The target was a hydrogenase maturation protease from Hymenobacteraceae.

Target sequence: MNGQETKQTLLIGIGNSAREDDGLGWAFVERVEQEAYFNGDCIYKFQLNLEDADLISKYKLVVFVDAHKGELPEGFRWNRCIPAAGAGFSTHQLEPQSVLYLCQQLYNVQPQAFILVIQGYKWALREGLSLKALGHMGSALKGFMTWIDGYRQEIHGLERRKQ

Starting nanobody, numbered sequentially along the chain: QVQLVESGGGLAKPGGSLRLSCVATGTIDRILSLGWYRQAPGKDRELVAEIIVRISTNYADSVKGRFTISRDDAKNAVYLQMSDLKSEDTAVYYCNILALSRRRGSLEVLPYWGQGTRVTVSS

Predicted structure:
Amino acid sequence: MNGQETKQTLLIGIGNSAREDDGLGWAFVERVEQEAYFNGDCIYKFQLNLEDADLISKYKLVVFVDAHKGELPEGFRWNRCIPAAGAGFSTHQLEPQSVLYLCQQLYNVQPQAFILVIQGYKWALREGLSLKALGHMGSALKGFMTWIDGYRQEIHGLERRKQ
Amino acid sequence: QVQLVESGGGLAKPGGSLRLSCVATGTIDRILSLGWYRQAPGKDRELVAEIIVRISTNYADSVKGRFTISRDDAKNAVYLQMSDLKSEDTAVYYCNILALSRRRGSLEVLPYWGQGTRVTVSS
């Protein structure tokens, strides 16, 4: 197993695609997964659980992607995820900060982590994203692909030098 | 080899100002984020301010409107302008840069940390 390429980046889409803009996290991650040169794993979840601490412990970079019901100045917000012991006592749904905290406590590792939230507008039991939410997701996607593009250039750079 | 060197800390009176600097030596290929953290005696290290490159600038609620993070156009320095200082701002301040770096043929996400600069705010 040593010497094999190990994927270092995990994207976790959180939400429910059956509830309009609550599908933003899944839709974002799906669009990234369709990019031929993205070198990472993509996972789709309704909510985070205790076992997700084990999952993320295997990665160096983790991005949690979710919808946001409130107003955001740019239509999305991108933050470092800092480990934090949960403020609530819900054992069925965990926040990204709590999952990262548990990862550190249970597995003695701490991935570098980010939280991306995208402003949504409609939440009825119906598939499909609102037009404004789609616009915000498009902006967030452009930023993300530019931000992570370094993984792509390594492979293509080597191929071009053969000439 | 990359080193981060903080400076600009010291003693200040309440309501005063300080400007922290963090200078990176060596080459950092692709910076993902730059930030300032602080750790008061007996407390956990906390985020003060961060720039997520080309995406956003974020501040802890306790410092919003009082502190400003910035970076030099040459990309070798990050600053924290601290105004209206309060006693609860007393801490060791650490610079952090998160970057993509190639190591042994693969890209890795690497955090770089400075050694810290002490800020003391007292009457």

All structures and binding effects here were computed, and none was tested experimentally.

The first trial, Leu98→Phe in CDR3, weakened predicted binding. The leucine had rested against the target's Gln112 and Phe114, and the variant could not be placed reliably. A rigid aromatic ring may have been too large for that space.

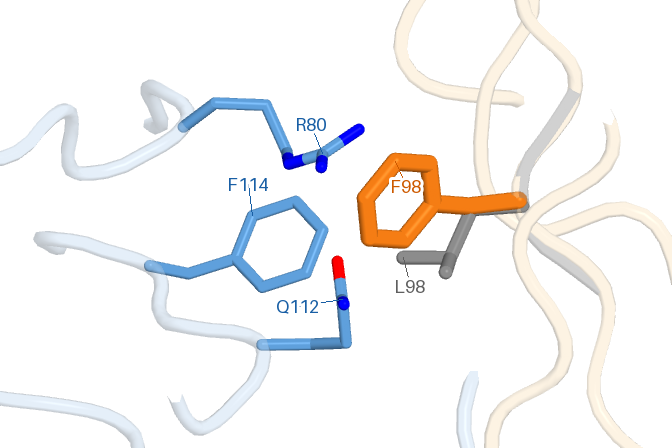
Leu98→Phe overlaid on the earlier pose, with the old side chain gray, the new one orange, and target Arg80, Gln112 and Phe114 blue. Only one of the repeated predictions is pictured each time, with dashes for its possible hydrogen bonds; only those that persist from model to model count as bonds in the text.

Ser56→Leu/Asn96→Glu/Leu98→Gln brought a large predicted loss. Ser56 had hydrogen-bonded to the backbone of target Trp78, and Asn96 to target Arg80. The replacements removed a hydroxyl, turned an amide into a longer acid and made a hydrophobic contact polar, but without a dependable pose their effects could not be separated.

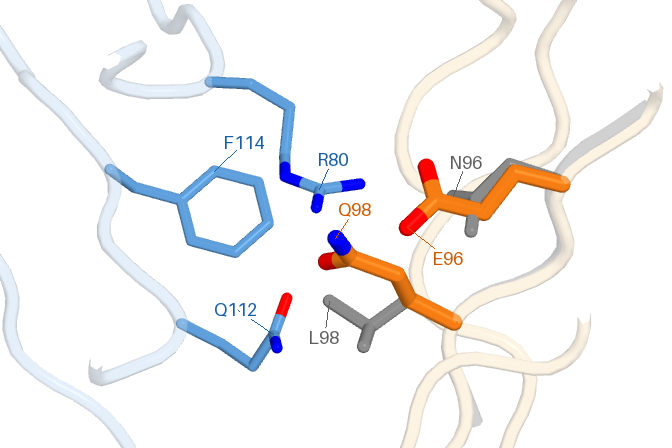
Leu98→Gln and Asn96→Glu on the earlier pose, beside target Arg80, Gln112 and Phe114.

Ile55→Arg/Pro111→Val was computed to be strongly unfavorable. Ile55 in CDR2 had lain against target Trp78 and Trp147, and Pro111 in CDR3 against target Gln112. A long, charged side chain perhaps suited the aromatic patch poorly, although the pose was uncertain and the valine could also have contributed.

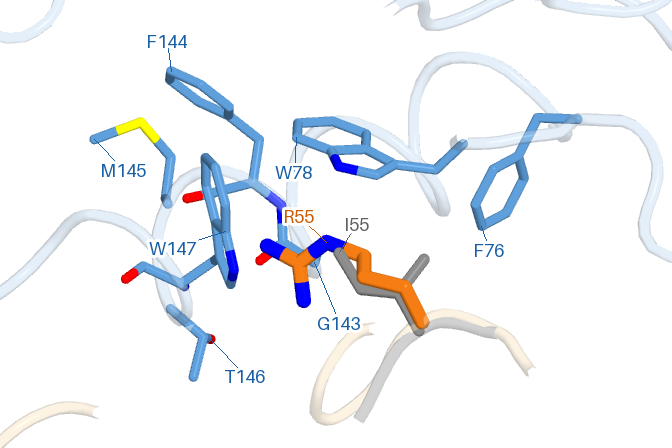
Ile55→Arg on the earlier pose, near target Phe76, Trp78 and Trp147.

With Glu50→Ser/Asn58→Gln, predicted binding was much weaker. These CDR2 residues had hydrogen-bonded to the backbone of a target strand, at Arg80 and Trp78 respectively. No convincing complex emerged, possibly because such bonds depend on side chains of just the right reach.

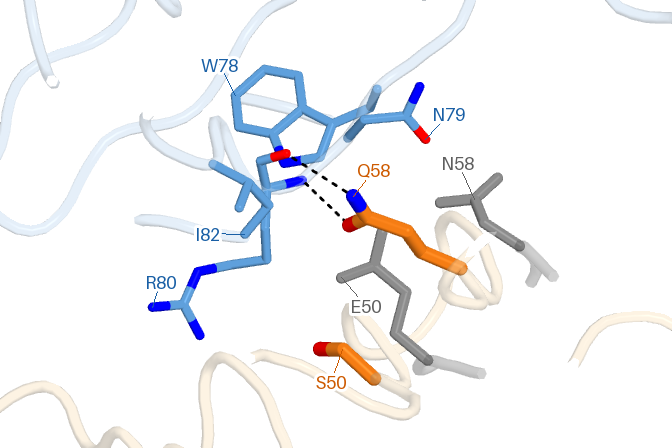
Asn58→Gln and Glu50→Ser with target Trp78, Asn79, Arg80 and Ile82.

Leu32→Arg in CDR1 left predicted binding about the same. Arginine kept the leucine's packing and backbone hydrogen bond with target Trp147, and added a bond to that residue's backbone. The pose shifted, however: binder Glu50 gained a salt bridge to target Arg80, while binder Glu50, Asn58 and Asn96 lost hydrogen bonds to the strand. These changes apparently cancelled, and the starting design remained the template.

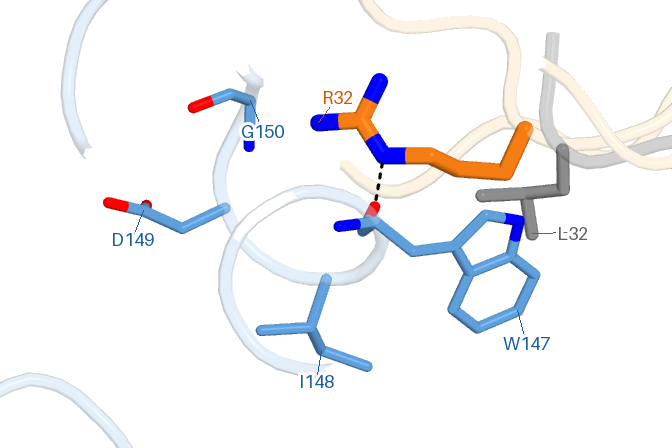
Leu32→Arg beside target Trp147, Ile148, Asp149 and Gly150.

A large predicted loss followed Ile52→Phe/Gly105→Ser. Ile52 in CDR2 had nestled among target Trp78, Asn79 and Phe114, whereas Gly105 in CDR3 had no persistent contact. Crowding by the ring was a plausible cause, but the variant's placement was unresolved, and losing glycine could also have restricted the loop.

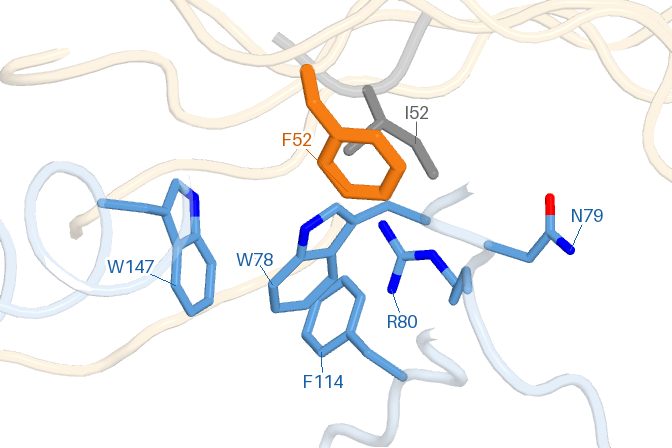
Ile52→Phe among target Trp78, Asn79, Arg80, Phe114 and Trp147.

Pro111→Arg, on its own, made predicted binding much weaker. The proline had leaned on target Gln112, and the variant had no trustworthy pose. Arginine may have brought bulk and positive charge too close to the target's Arg80.

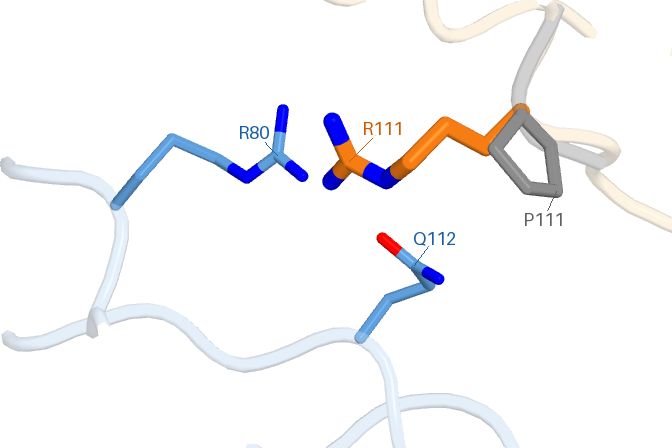
Pro111→Arg on the earlier pose, with target Arg80 and Gln112.

Ile55→Phe/Leu107→Met/Glu108→Asp was computed to be unfavorable. Besides enlarging the side chain facing the target's tryptophans, it replaced a CDR3 leucine that lay against target Gly150 and Tyr151 and shortened an acid that only grazed target Gln8. The new contacts were too uncertain to reveal which mattered.

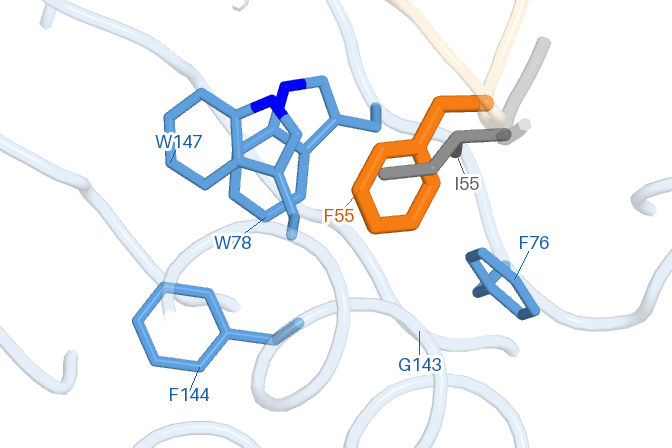
Ile55→Phe near target Phe76, Trp78 and Trp147.

Arg54→Tyr/Ser101→Ala gave a predicted gain and became the template. Neither original residue had held a steady contact, and the alanine made none, but Tyr54 in CDR2 settled against Thr146 on the target helix. Binder Glu50 also gained a salt bridge to target Arg80, while binder Leu100 left target Tyr151. The ring's new packing offered a likely explanation, though the tyrosine was never tested alone.

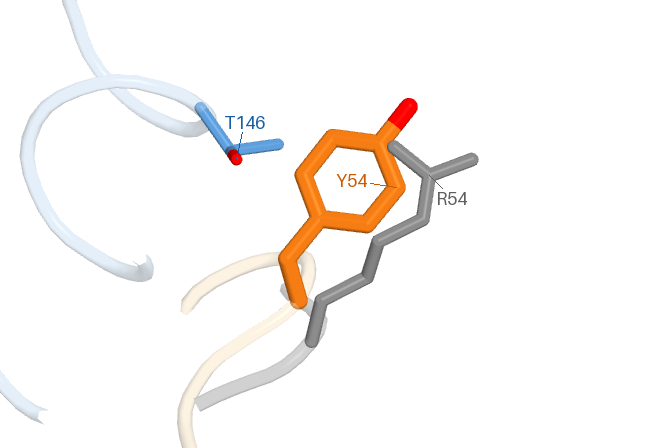
Arg54→Tyr beside target Thr146.

Val53→Pro/Leu100→Pro strengthened predicted binding and was carried forward. Position 53 only brushed target Trp147 before and after, whereas position 100 in CDR3 traded target Ile148 for Tyr151. In the shifted pose, binder Arg30 reached target Gly150 and binder Ser33 met target Phe114, although the Glu50 salt bridge disappeared. Prolines restrict the backbone, so the pair may have favored loop shapes that fitted this surface.

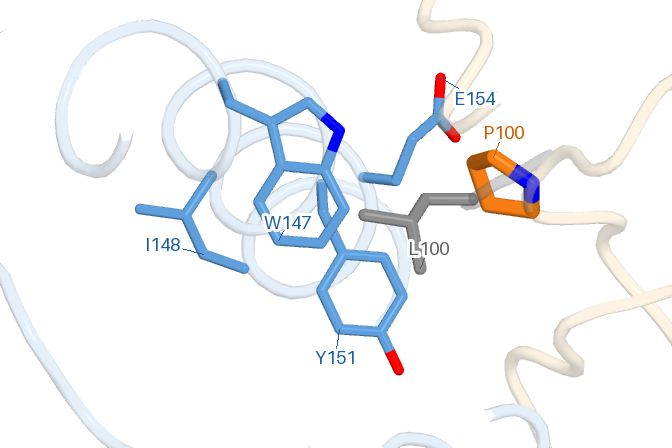
Leu100→Pro with target Trp147, Ile148, Tyr151 and Glu154.

For Leu32→Tyr/Glu108→Gln, the predicted loss was large. Tyrosine preserved the contacts with target Trp147 and added one with target Leu61. In this template, however, Glu108 formed a salt bridge with target Lys60, which neutral glutamine scarcely contacted. The bridge from binder Arg102 to target Glu154 also went, as did Pro100's contact with target Tyr151. CDR3 seemed to have loosened, through the lost charge, the bulkier ring or both.

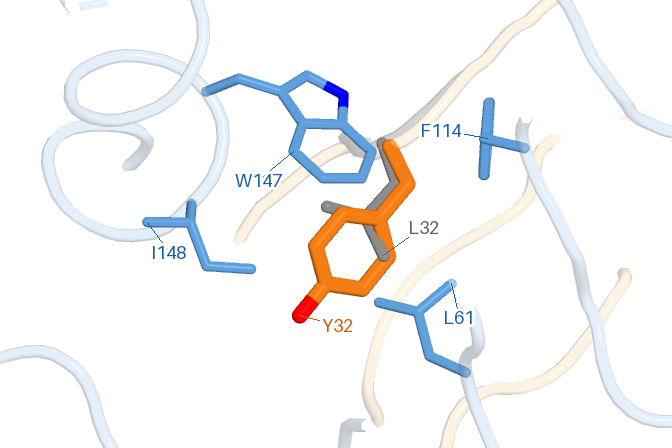
Leu32→Tyr with the old binder overlaid on the new pose, near target Leu61, Phe114, Trp147 and Ile148.

Pro111→Asp was computed to be favorable and entered the template. Where proline by now only skimmed target Gln112, aspartate hydrogen-bonded to it and formed a salt bridge with target Arg80. Binder Val109 added a backbone hydrogen bond to the same glutamine. Taken with the earlier arginine, this single replacement suggested that a short, negative side chain complemented the site.

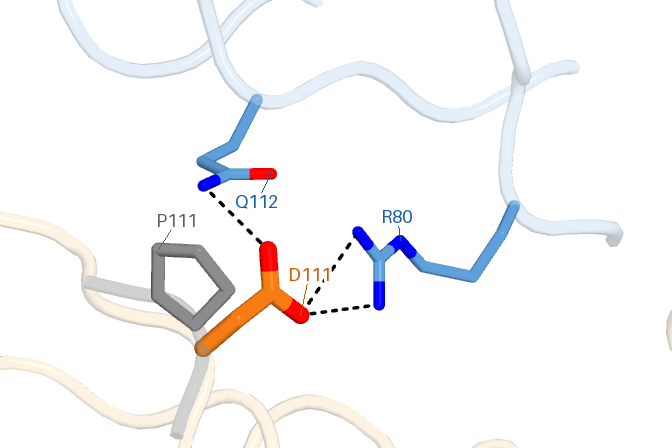
Pro111→Asp with target Arg80 and Gln112.

Asp29→Ser/Ile55→Gly/Ala99→Ser produced a predicted gain, and all three were kept. Asp29 in CDR1 had sat near the like-charged target Glu154; serine lay against it, presumably relieving repulsion. Ser99, like the alanine, made no lasting contact. Glycine gave up the isoleucine's packing against target Phe76, Trp78, Gly143 and Trp147, while binder Tyr54 reached target Gly143 and binder Ile52 regained target Asn79. A side chain at 55 thus appeared dispensable, at least in this combination.

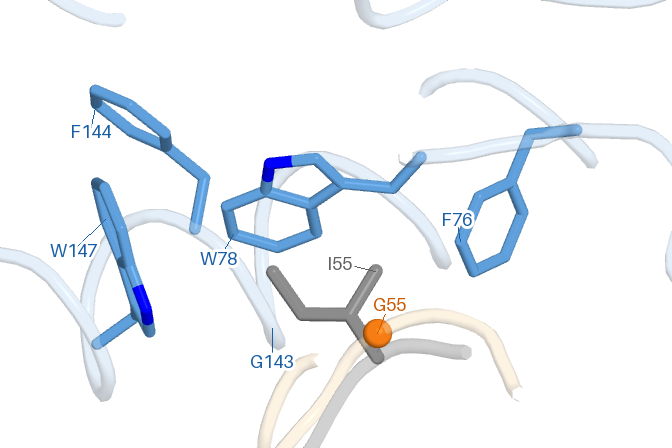
Ile55→Gly near target Phe76, Trp78, Gly143 and Trp147.

After Ser33→Ile/Tyr54→Glu, predicted binding was far weaker. Ser33 in CDR1 had hydrogen-bonded to target Arg80, and Tyr54 had covered target Gly143, Thr146 and Trp147. The variant could not be positioned with confidence. Isoleucine lacks the hydroxyl and glutamate substitutes charge for a broad ring, so either could have been responsible.

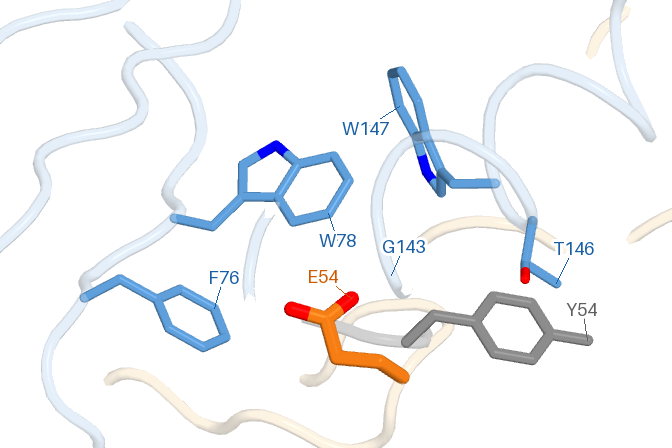
Tyr54→Glu on the earlier pose, near target Gly143, Thr146 and Trp147.

Ile31→Arg in CDR1 was computed to be highly unfavorable. Isoleucine had made only glancing contact with target Trp147, and arginine did little more, so local contacts did not explain the result. The cost may have been indirect: the pose moved, breaking hydrogen bonds from binder Ser33 to target Arg80 and from binder Val109 to target Gln112.

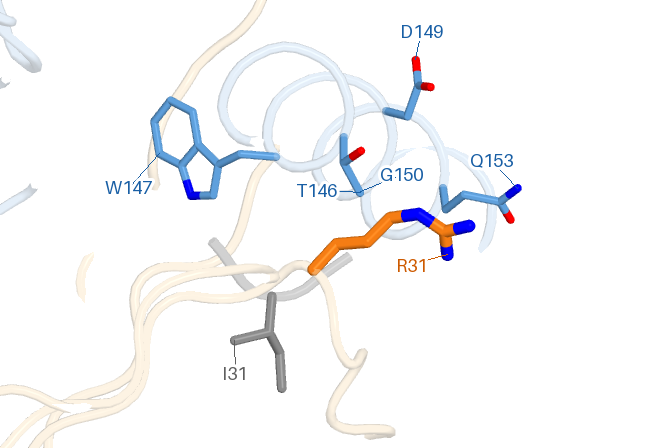
Ile31→Arg with the old binder overlaid on the new pose, near target Thr146, Trp147 and Gly150.

Asn58→Gln/Leu107→Asn/Glu108→Tyr led to a predicted loss. Gln58 touched target Arg77 instead of bonding to the Trp78 backbone. Leu107 had spanned target Tyr151, Glu154 and Ile155, of which the polar asparagine retained only Ile155, and Tyr108 could not keep the salt bridge to target Lys60. A new hydrogen bond from binder Ser29 to target Glu154 apparently did not compensate, and the template stood.

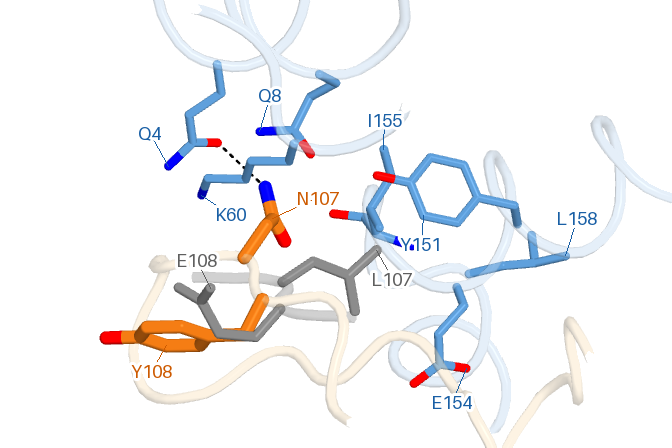
Leu107→Asn and Glu108→Tyr near target Gln8, Lys60, Tyr151, Glu154 and Ile155.

The best design carried Asp29→Ser/Val53→Pro/Arg54→Tyr/Ile55→Gly/Ala99→Ser/Leu100→Pro/Ser101→Ala/Pro111→Asp. Its predicted binding was much stronger than that of the starting nanobody, and its interface was modeled with confidence.

Final sequence: QVQLVESGGGLAKPGGSLRLSCVATGTISRILSLGWYRQAPGKDRELVAEIIPYGSTNYADSVKGRFTISRDDAKNAVYLQMSDLKSEDTAVYYCNILSPARRRGSLEVLDYWGQGTRVTVSS

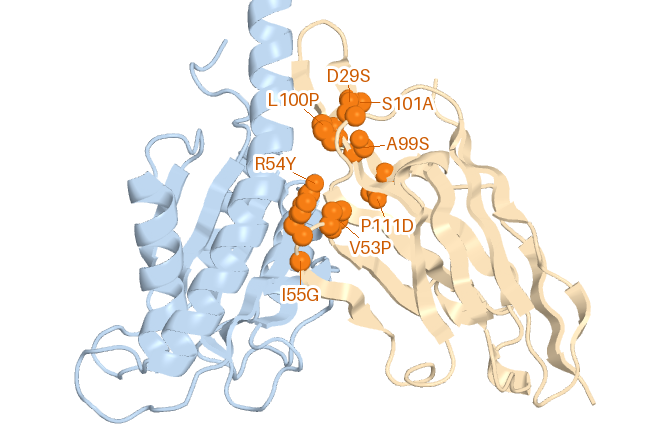
The final complex, with the target pale blue, the binder pale orange and side chains that differ from the start as orange spheres.

Along the target's strands, the predictions favored polar side chains of suitable reach: binder Ser33, Glu50, Asn96 and Asp111 around target Arg80, and binder Ser56 and Asn58 against the backbone of target Trp78. Aliphatic Ile52 and Leu98 on the binder covered target Phe114. Along the target's helical surface, they favored hydrophobic packing from binder Leu32, Tyr54, Pro100 and Leu107, with a small neutral residue at 29 and positive Arg102 facing target Glu154. An acid at binder position 108 complemented target Lys60.

Single replacements gave the clearest guidance, favoring aspartate at binder position 111 and disfavoring arginine at 31 or 111 and phenylalanine at 98. Combined replacements argued more tentatively against enlarging positions 52 and 55, altering the side chains that hydrogen-bonded to the target's strand, or removing the charge at 108.